Fitting an antibody to the loops and strands of At1g05835

This site on At1g05835, an uncharacterized protein from Arabidopsis thaliana, poses a mixed chemical problem. Its loops present nonpolar prolines and methionines, while neighboring strands offer charged side chains and backbone groups that need hydrogen-bond partners. All structures here, and all gains, losses and ties, are computed rather than measured.

Target: AICEGKSSEPAVRQTQVKWREGKKFRVEVMNKCPMCPIINLRLKCQGFPQSLVDPTFLRVLSSSAGNCVVNDGLPLSPMQTLSFNYSNTHQFALRPLSWSFQCE

Starting antibody Fv: VH: EVQLVQSGAEVKKPGESLKISCKGSGYTFTDYKLGWVRQMPGKGLEWMGDIIPYISLTTYSEKFKVQVTISADKSISTAYLQWSSLKASDTAMYYCARIDFLDDEEYVLVFAYWGQGTLVTVSS VL: DIVMTQTPLSLSVTPGQPASISCRSSQSFVDSFGDSNLHWYLQKPGQSPQLLIYKVSNRFSGVPDRFSGSGSGTDFTLKISRVEAEDVGVYYCSQFYNAKWTFGQGTKVEIK

Predicted structure:
């Protein structure tokens, strides 16, 4: 049914926000499903330290295993984008790891 | 043919409640989102919110989220827009519109089919 | 909220002449596919709005090819290559991002 295909995989996009004194990155996490909330969204976040982000946006369960929880696993509405920034000398790889849609 | 038929014009006084309706036909009602759009006299279009009838999930514009309630009764293919206490500033034309998903490979959401509008006049 | 600003607000056109309407956003609203969900609607006098153009440049079913859309980033344009009497009405741009919609304030097109 709707949101079962690969096109419905949540999107993670990072954009470098220029800051004259240091590097800052804006992270956008998007539920691409037009009809269903997404829940229990996890990102692969190898090496990402908790100190760089408010845990209500991204909670580091295991830095070494690269397991982070978006929005404490709470629903993001259809087509909702959750955004946060972090400052670091390097951009971290952040990719979708696991998720579920609430279509029922 | 896809049709959205709205309830008739309303003349109300400030403080009164009101519930207007939008009945969808010619399609499977629960397969689409349905939105409400306000147009004040002589003014432009404003998105108020929308609903996914299948799961009763609503999304509201920040401006309208405490002023109106959006709901649906999927058993009769009907969506509703409701005020608990009308104000003179609620005088407007209110449209319902079906939100379609266009594009073969992506979900591009548009207001594709519109109801005829419901004129609400609130005067003392 | 993303504010959509249209110029001009009113446009008087000799039949058969071209028309151009600008829509500018307060910020970029590029989606995960690199596209802007910028749409154009027409509300003819006494009628409900109708979709003309979706996702910047795609004509909706039944829309004549004299209507075209273009733009990127925060600047978008609707063009009517040859205005006809049936094209009179108010044109609205709209955006969709983060589950929310906003419309421009409208551009009224009249025949002179």
């Amino acid at each position: 049914a709707i949101c079962e295909g690969k096109s419905s995989e949540p999107a993670v996009r990072q954009t470098q926000v220029k800051w004259r004194e240091g590097k800052k990155f804006r992270v956008e996490v998007m539920n691409k499903c037009p009809m269903c909330p997404i829940i229990n969204l996890r990102l692969k976040c190898q090496g990402f330290p908790q100190s760089l982000v408010d845990p209500t946006f991204l909670r580091v369960l295991s830095s070494s295993a690269g397991n982070c929880v978006v929005n404490d696993g709470l629903p993001l509405s259809p087509m909702q984008t959750l955004s946060f920034n972090y400052s670091n000398t390097h951009q971290f790889a952040l990719r979708p790891l696991s998720w579920s849609f609430q279509c029922e | 043919e896809v049709q959205l038929v709205q309830s008739g014009a309303e003349v109300k006084k400030p403080g009164e409640s009101l519930k207007i309706s939008c009945k969808g036909s010619g399609y499977t009602f629960t397969d689409y989102k349905l939105g409400w759009v306000r147009q004040m006299p002589g003014k432009g279009l404003e998105w108020m919110g929308d609903i996914i009838p299948y799961i009763s999930l609503t999304t509201y514009s920040e401006k309208f989220k405490v002023q109106v309630t959006i709901s649906a009764d999927k058993s009769i293919s009907t969506a509703y827009l409701q005020w608990s206490s009308l104000k003179a500033s609620d005088t407007a034309m209110y449209y319902c519109a079906r939100i379609d998903f266009l594009d073969d490979e992506e979900y591009v959401l548009v207001f594709a089919y519109w109801g005829q509008g419901t004129l609400v006049t609130v005067s003392s | 909220d993303i504010v959509m600003t249209q110029t001009p607000l009113s446009l008087s056109v000799t039949p058969g002449q071209p028309a151009s309407i600008s829509c500018r956003s307060s910020q970029s609203f590029v989606d995960s596919f690199g596209d802007s969900n910028l749409h154009w609607y027409l509300q003819k006098p006494g009628q409900s709005p109708q979709l003309l153009i979706y996702k910047v440049s795609n004509r909706f079913s039944g829309v004549p090819d004299r209507f075209s859309g273009s733009g990127s980033g925060t600047d978008f344009t609707l063009k009517i290559s040859r205005v006809e009497a049936e094209d009179v009405g108010v044109y609205y741009c709209s955006q969709f991002y983060n589950a929310k919609w906003t419309f421009g304030q409208g551009t009224k097109v009249e025949i002179k």

Numbering is sequential along each chain, not by an antibody scheme. Initially, the heavy chain covers target P34, M35, P37 and P78, the light chain reaches target R13, E28 and T81, and both meet target M79. Each candidate is built on the best design so far, called the baseline.

1. Light V30E replaces a CDR-L1 valine whose backbone hydrogen-bonds to target R13. The variant should bind more tightly than the baseline, by prediction, and is carried forward. The backbone bond persists, and a negative charge near the arginine may help, although no salt bridge appears.

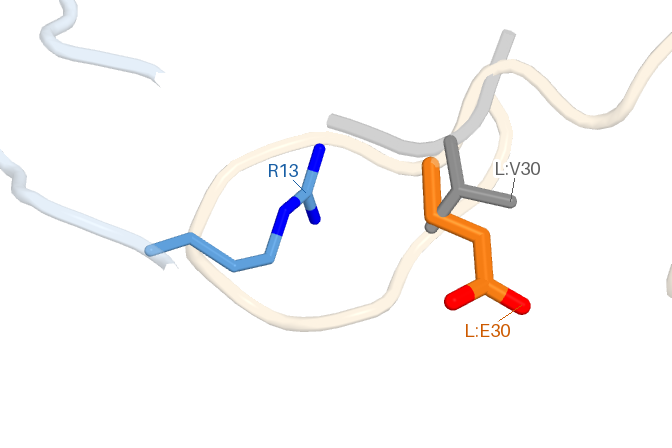
Light V30E beside target R13, with the old side chain gray, the new one orange and target residues blue. Dashes in these pictures mark polar contacts in a single prediction; the text goes by what most predictions agree on, which may be fewer bonds.

2. Heavy L34I and F101Y accompany light S36T. Only the phenylalanine, in CDR-H3, has steady contacts, against target I2, P34 and M35. After these substitutions, the antibody is predicted to bind far more loosely, so the baseline stays. No reliable pose emerges to explain the loss.

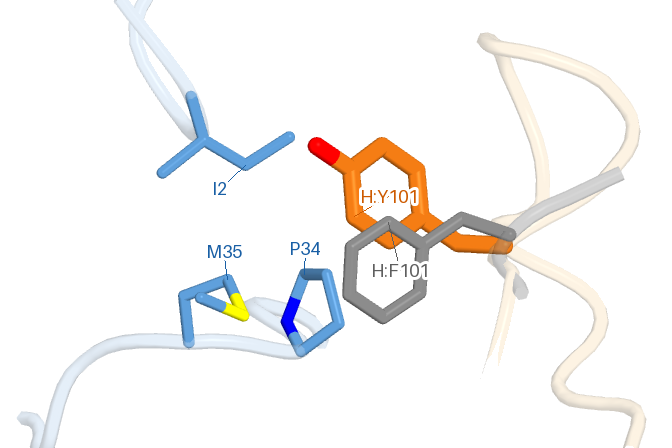
Heavy F101Y with target I2, P34 and M35.

3. Heavy L57E, F101E and L109V alter three nonpolar contacts: the first with target P37 and P78, the second with I2, P34 and M35, and the third with M79. In the calculation, the set appears to compromise binding severely and is dropped. The pose is uncertain, but placing two carboxylates against a nonpolar surface is plausibly costly.

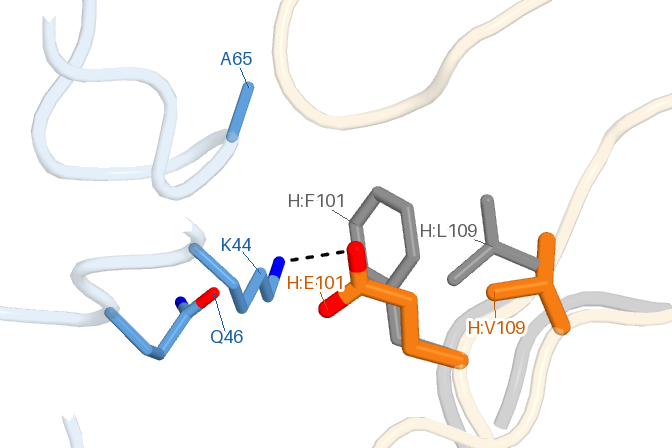
Heavy F101E and L109V with target K44, Q46 and A65, the baseline overlaid on the candidate's pose.

4. Heavy D31S and D104E come with light E30L. The aspartates graze target M35 and S7, respectively, and the glutamate's backbone bonds to target R13. Once these are in place, predicted binding is much weaker, and the baseline stands. No dependable pose is found; losing the charge near the arginine may contribute.

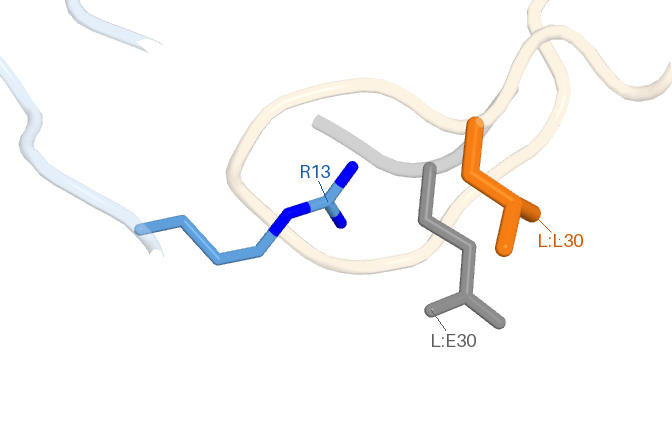
Light E30L with target R13.

5. Heavy K33M and Y107N replace a CDR-H1 lysine that brushes target P34 and M35 and a CDR-H3 tyrosine resting on target I2 and P34. The variant is expected to bind far less tightly and is discarded. Its placement is unresolved, though asparagine probably cannot cover the surface that the ring does.

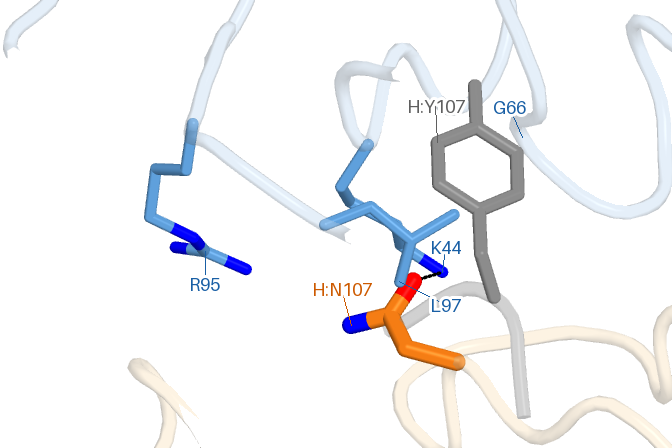
Heavy Y107N with target K44, G66, R95 and L97, the baseline overlaid on the candidate's pose.

6. Heavy K33L changes the same lysine near target P34 and M35, while heavy E105D shortens a residue whose backbone bonds to target S7. After both, the modelled antibody likely binds more loosely, so neither is kept. Both positions retain their contacts, but heavy L57 loses its packing against target P37, suggesting an indirect cost.

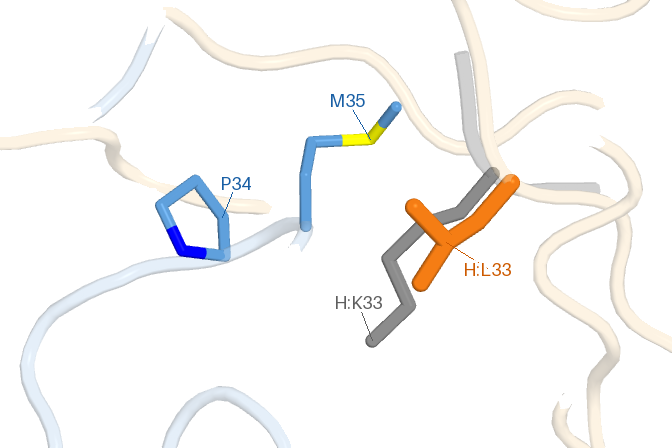
Heavy K33L with target P34 and M35.

7. Heavy Y107L alone removes the ring lying against target I2 and P34. As computed, it appears to compromise binding greatly and is rejected. There is no trustworthy pose, but this isolated change suggests that hydrophobicity is insufficient here: tyrosine's flat shape, reach or hydroxyl may matter.

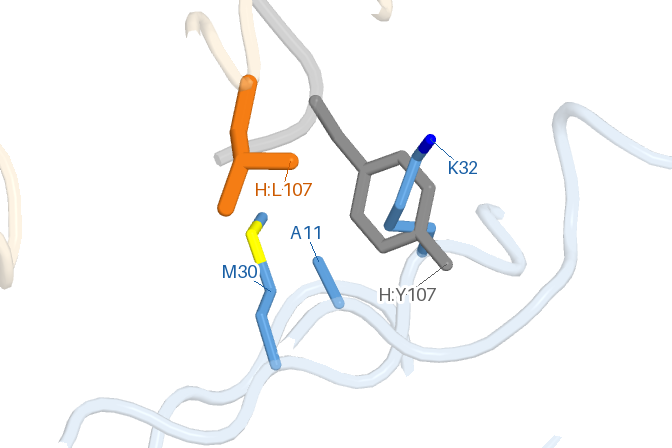
Heavy Y107L with target A11, M30 and K32, the baseline overlaid on the candidate's pose.

8. Heavy K33I joins Y54N and L57V in CDR-H2. The lysine skims target P34 and M35, the tyrosine skims C103 and E104, and the leucine sits against P37 and P78. With all three installed, predicted binding is looser, and the baseline remains. Heavy I33 now packs against target M35, and contacts form elsewhere with target S8, Q80 and E104. However, heavy N54 only grazes target C103 and heavy V57 scarcely reaches the prolines, which may outweigh those additions.

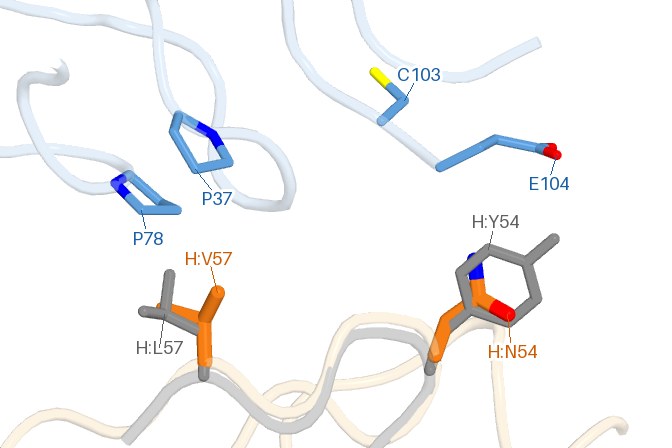
Heavy L57V and Y54N with target P37, P78, C103 and E104.

9. Heavy Y107D replaces the ring on target I2 and P34, and light A99W enlarges a CDR-L3 alanine that touches target M79 and shares a backbone hydrogen bond with it. The variant should bind far less tightly, by prediction, and is set aside. Without a credible pose, lost ring packing and crowding by tryptophan are both possible causes.

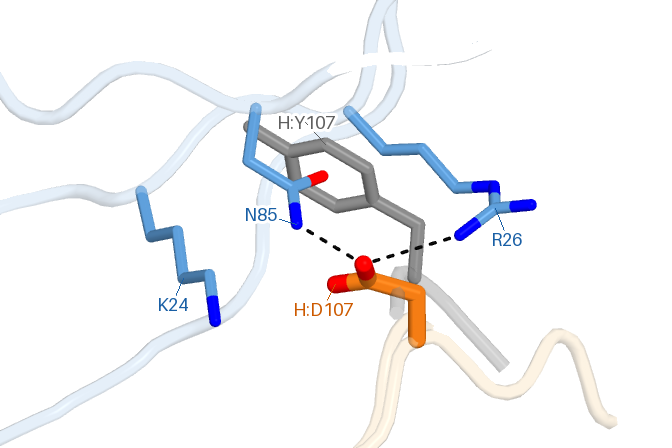
Heavy Y107D with target K24, R26 and N85, the baseline overlaid on the candidate's pose.

10. Heavy Y107L is combined with light F96V and N98L. The tyrosine contacts target I2 and P34, the phenylalanine contacts M79, and the asparagine bonds to the backbone of T81. Afterward, the antibody is expected to bind more loosely, leaving the baseline unchanged. It docks differently: heavy L107 meets target T56, F57 and L82, light L98 meets target D54 and P55, and light V96 has no steady partner. The original arrangement may have lost too much support.

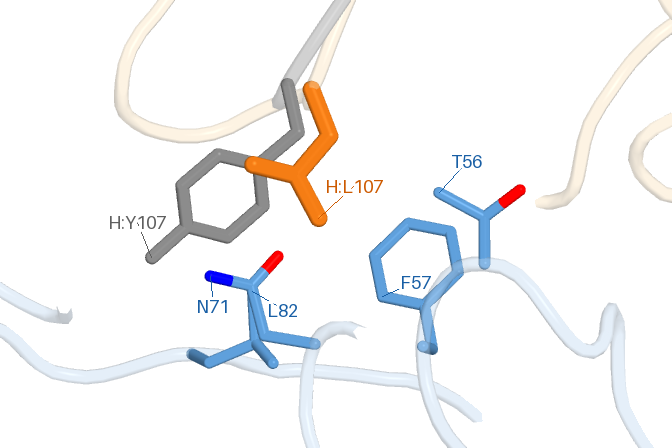
Heavy Y107L with target T56, F57, N71 and L82, the baseline overlaid on the candidate's pose.

11. Light F96I alone replaces the CDR-L3 ring against target M79. In the model, it appears to weaken binding sharply and is not retained. No pose is convincing, but methionine often packs well against aromatic rings, and a shorter, branched side chain may not reproduce that fit.

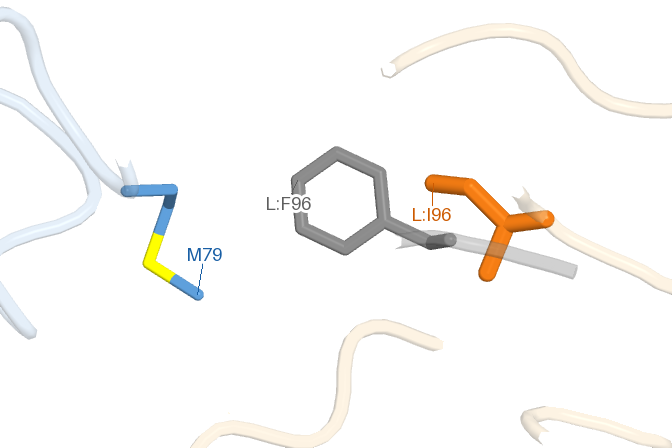
Light F96I with target M79.

12. Heavy T30I and Y107L change a threonine that lightly touches target M35 and the tyrosine on target I2 and P34. Once both are made, computed binding is far looser, and the baseline holds. The pose is again uncertain, and the isoleucine apparently cannot make up for the missing tyrosine.

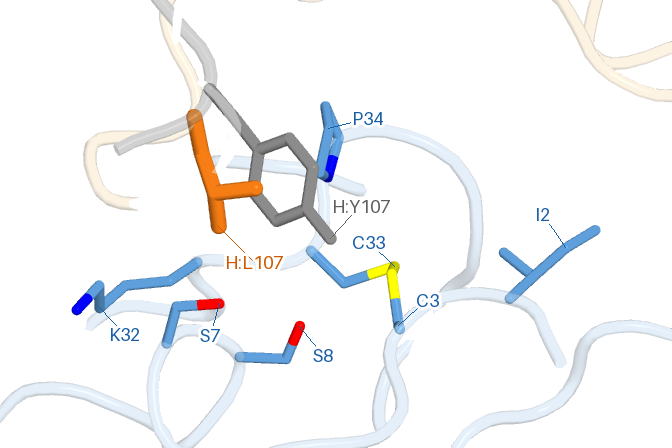
Heavy Y107L with target residues including I2, S7, K32 and P34.

13. Heavy K33W and L34I replace the lysine grazing target P34 and M35 and its neighbor, which has no steady target contact. The variant is predicted to bind far more tightly and becomes the baseline. Heavy W33 hydrogen-bonds to the backbone of target P34 and packs against P34 and M79, while heavy I34 still lacks a steady contact. Elsewhere, heavy Y54 gains target M35, heavy L57 loses P37, heavy Y107 trades I2 for S7, and light E30 swaps its bond to R13 for packing. Tryptophan combines a broad face with a hydrogen-bond donor, unlike the methionine, leucine and isoleucine tried here. That could explain the gain, although the two substitutions are not separated.

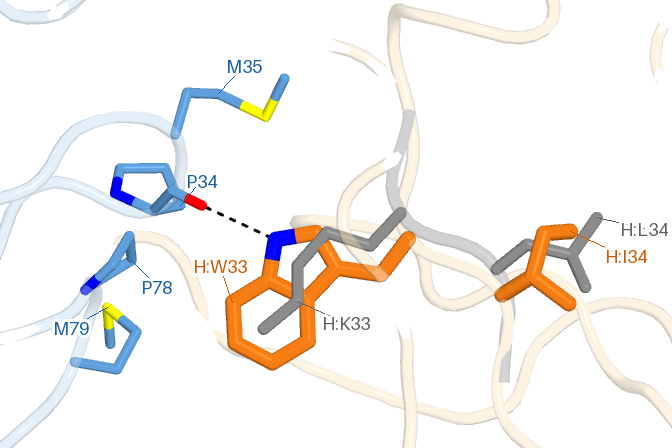
Heavy K33W and L34I with target P34, M35, P78 and M79.

14. Heavy W33L, L57N and F101V alter the tryptophan on target P34 and M79, the leucine on P78 and the phenylalanine on P34 and M35. After these changes, the modelled antibody likely binds far more loosely, so none is kept. No firm pose results; removing two rings and a hydrogen-bond donor probably leaves the loops poorly covered.

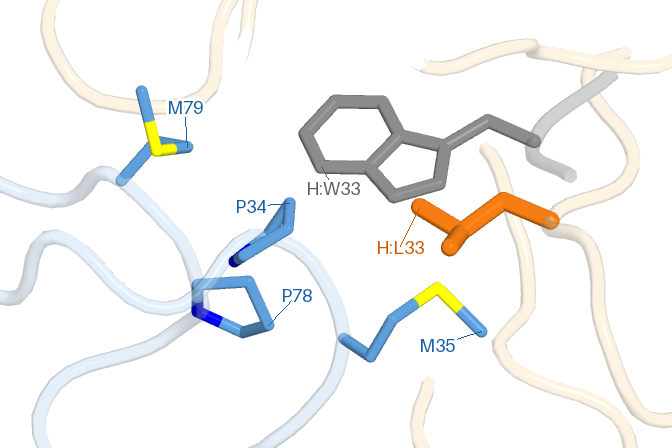
Heavy W33L with target P34, M35, P78 and M79.

15. Heavy L57Y enlarges the leucine resting on target P78. By calculation, it appears neutral, and leucine stays. The tyrosine packs against target P37, S77 and P78 and hydrogen-bonds to S77. Other contacts come and go, with heavy I55 losing target P37 and heavy Y54 losing M35, so gains and losses may cancel.

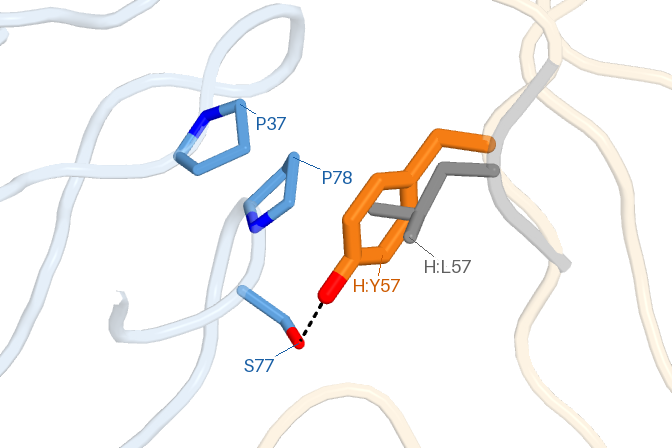
Heavy L57Y with target P37, S77 and P78.

16. Heavy Y54R and F101Y accompany light D31Q. The old tyrosine lies against target M35, the phenylalanine against P34 and M35, and the aspartate just reaches R13 and M30. With these in place, the antibody is predicted to bind slightly more tightly, and all three carry forward. The pose shifts: heavy R54 packs against target I2 and M35, heavy Y101 moves to M79, heavy Y107 moves to M30, and light Q31 brushes R13, T15 and E28. The small gain may reflect this overall reseating and cannot be assigned to one substitution.

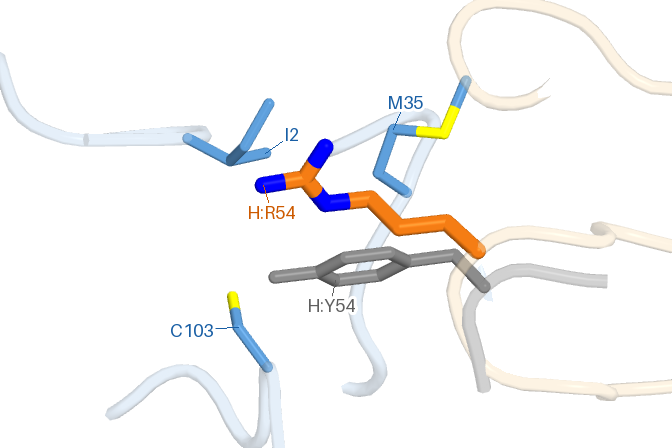
Heavy Y54R with target I2, M35 and C103.

Candidate 16 is the best overall, with far stronger predicted binding than the start and a confidently modelled interface. It carries heavy K33W, L34I, Y54R and F101Y, plus light V30E and D31Q.

Final design: VH: EVQLVQSGAEVKKPGESLKISCKGSGYTFTDYWIGWVRQMPGKGLEWMGDIIPRISLTTYSEKFKVQVTISADKSISTAYLQWSSLKASDTAMYYCARIDYLDDEEYVLVFAYWGQGTLVTVSS VL: DIVMTQTPLSLSVTPGQPASISCRSSQSFEQSFGDSNLHWYLQKPGQSPQLLIYKVSNRFSGVPDRFSGSGSGTDFTLKISRVEAEDVGVYYCSQFYNAKWTFGQGTKVEIK

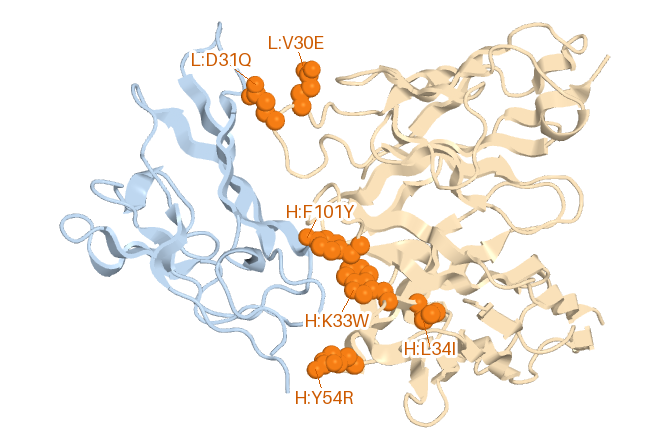
The final complex, with the target pale blue, the antibody pale orange and side chains that differ from the start as orange spheres.

For this target, the predictions favor aromatic and nonpolar cover over the loops. Heavy W33 supplies a large ring and a hydrogen bond to the backbone of target P34, and arrives with heavy I34 in the largest gain. Heavy I52, I55 and L57 cover target M35, P37 and P78, with tyrosine tolerated at heavy 57. Heavy Y101, heavy L109 and light F96 surround target M79. Single substitutions argue most clearly for keeping the rings of heavy Y107 and light F96.

Along the strands, the predictions favor polar partners: glutamate at light 30, introduced beside target R13, and hydrogen bonds from light Y97, N98 and A99 to target E28, T81 and M79, respectively. They disfavor trading interface rings for smaller aliphatic groups and, less certainly, putting acids against the nonpolar loops or bulk at light 99. Combined changes need cautious reading, since heavy L34I and F101Y each appear in both a predicted loss and a predicted gain.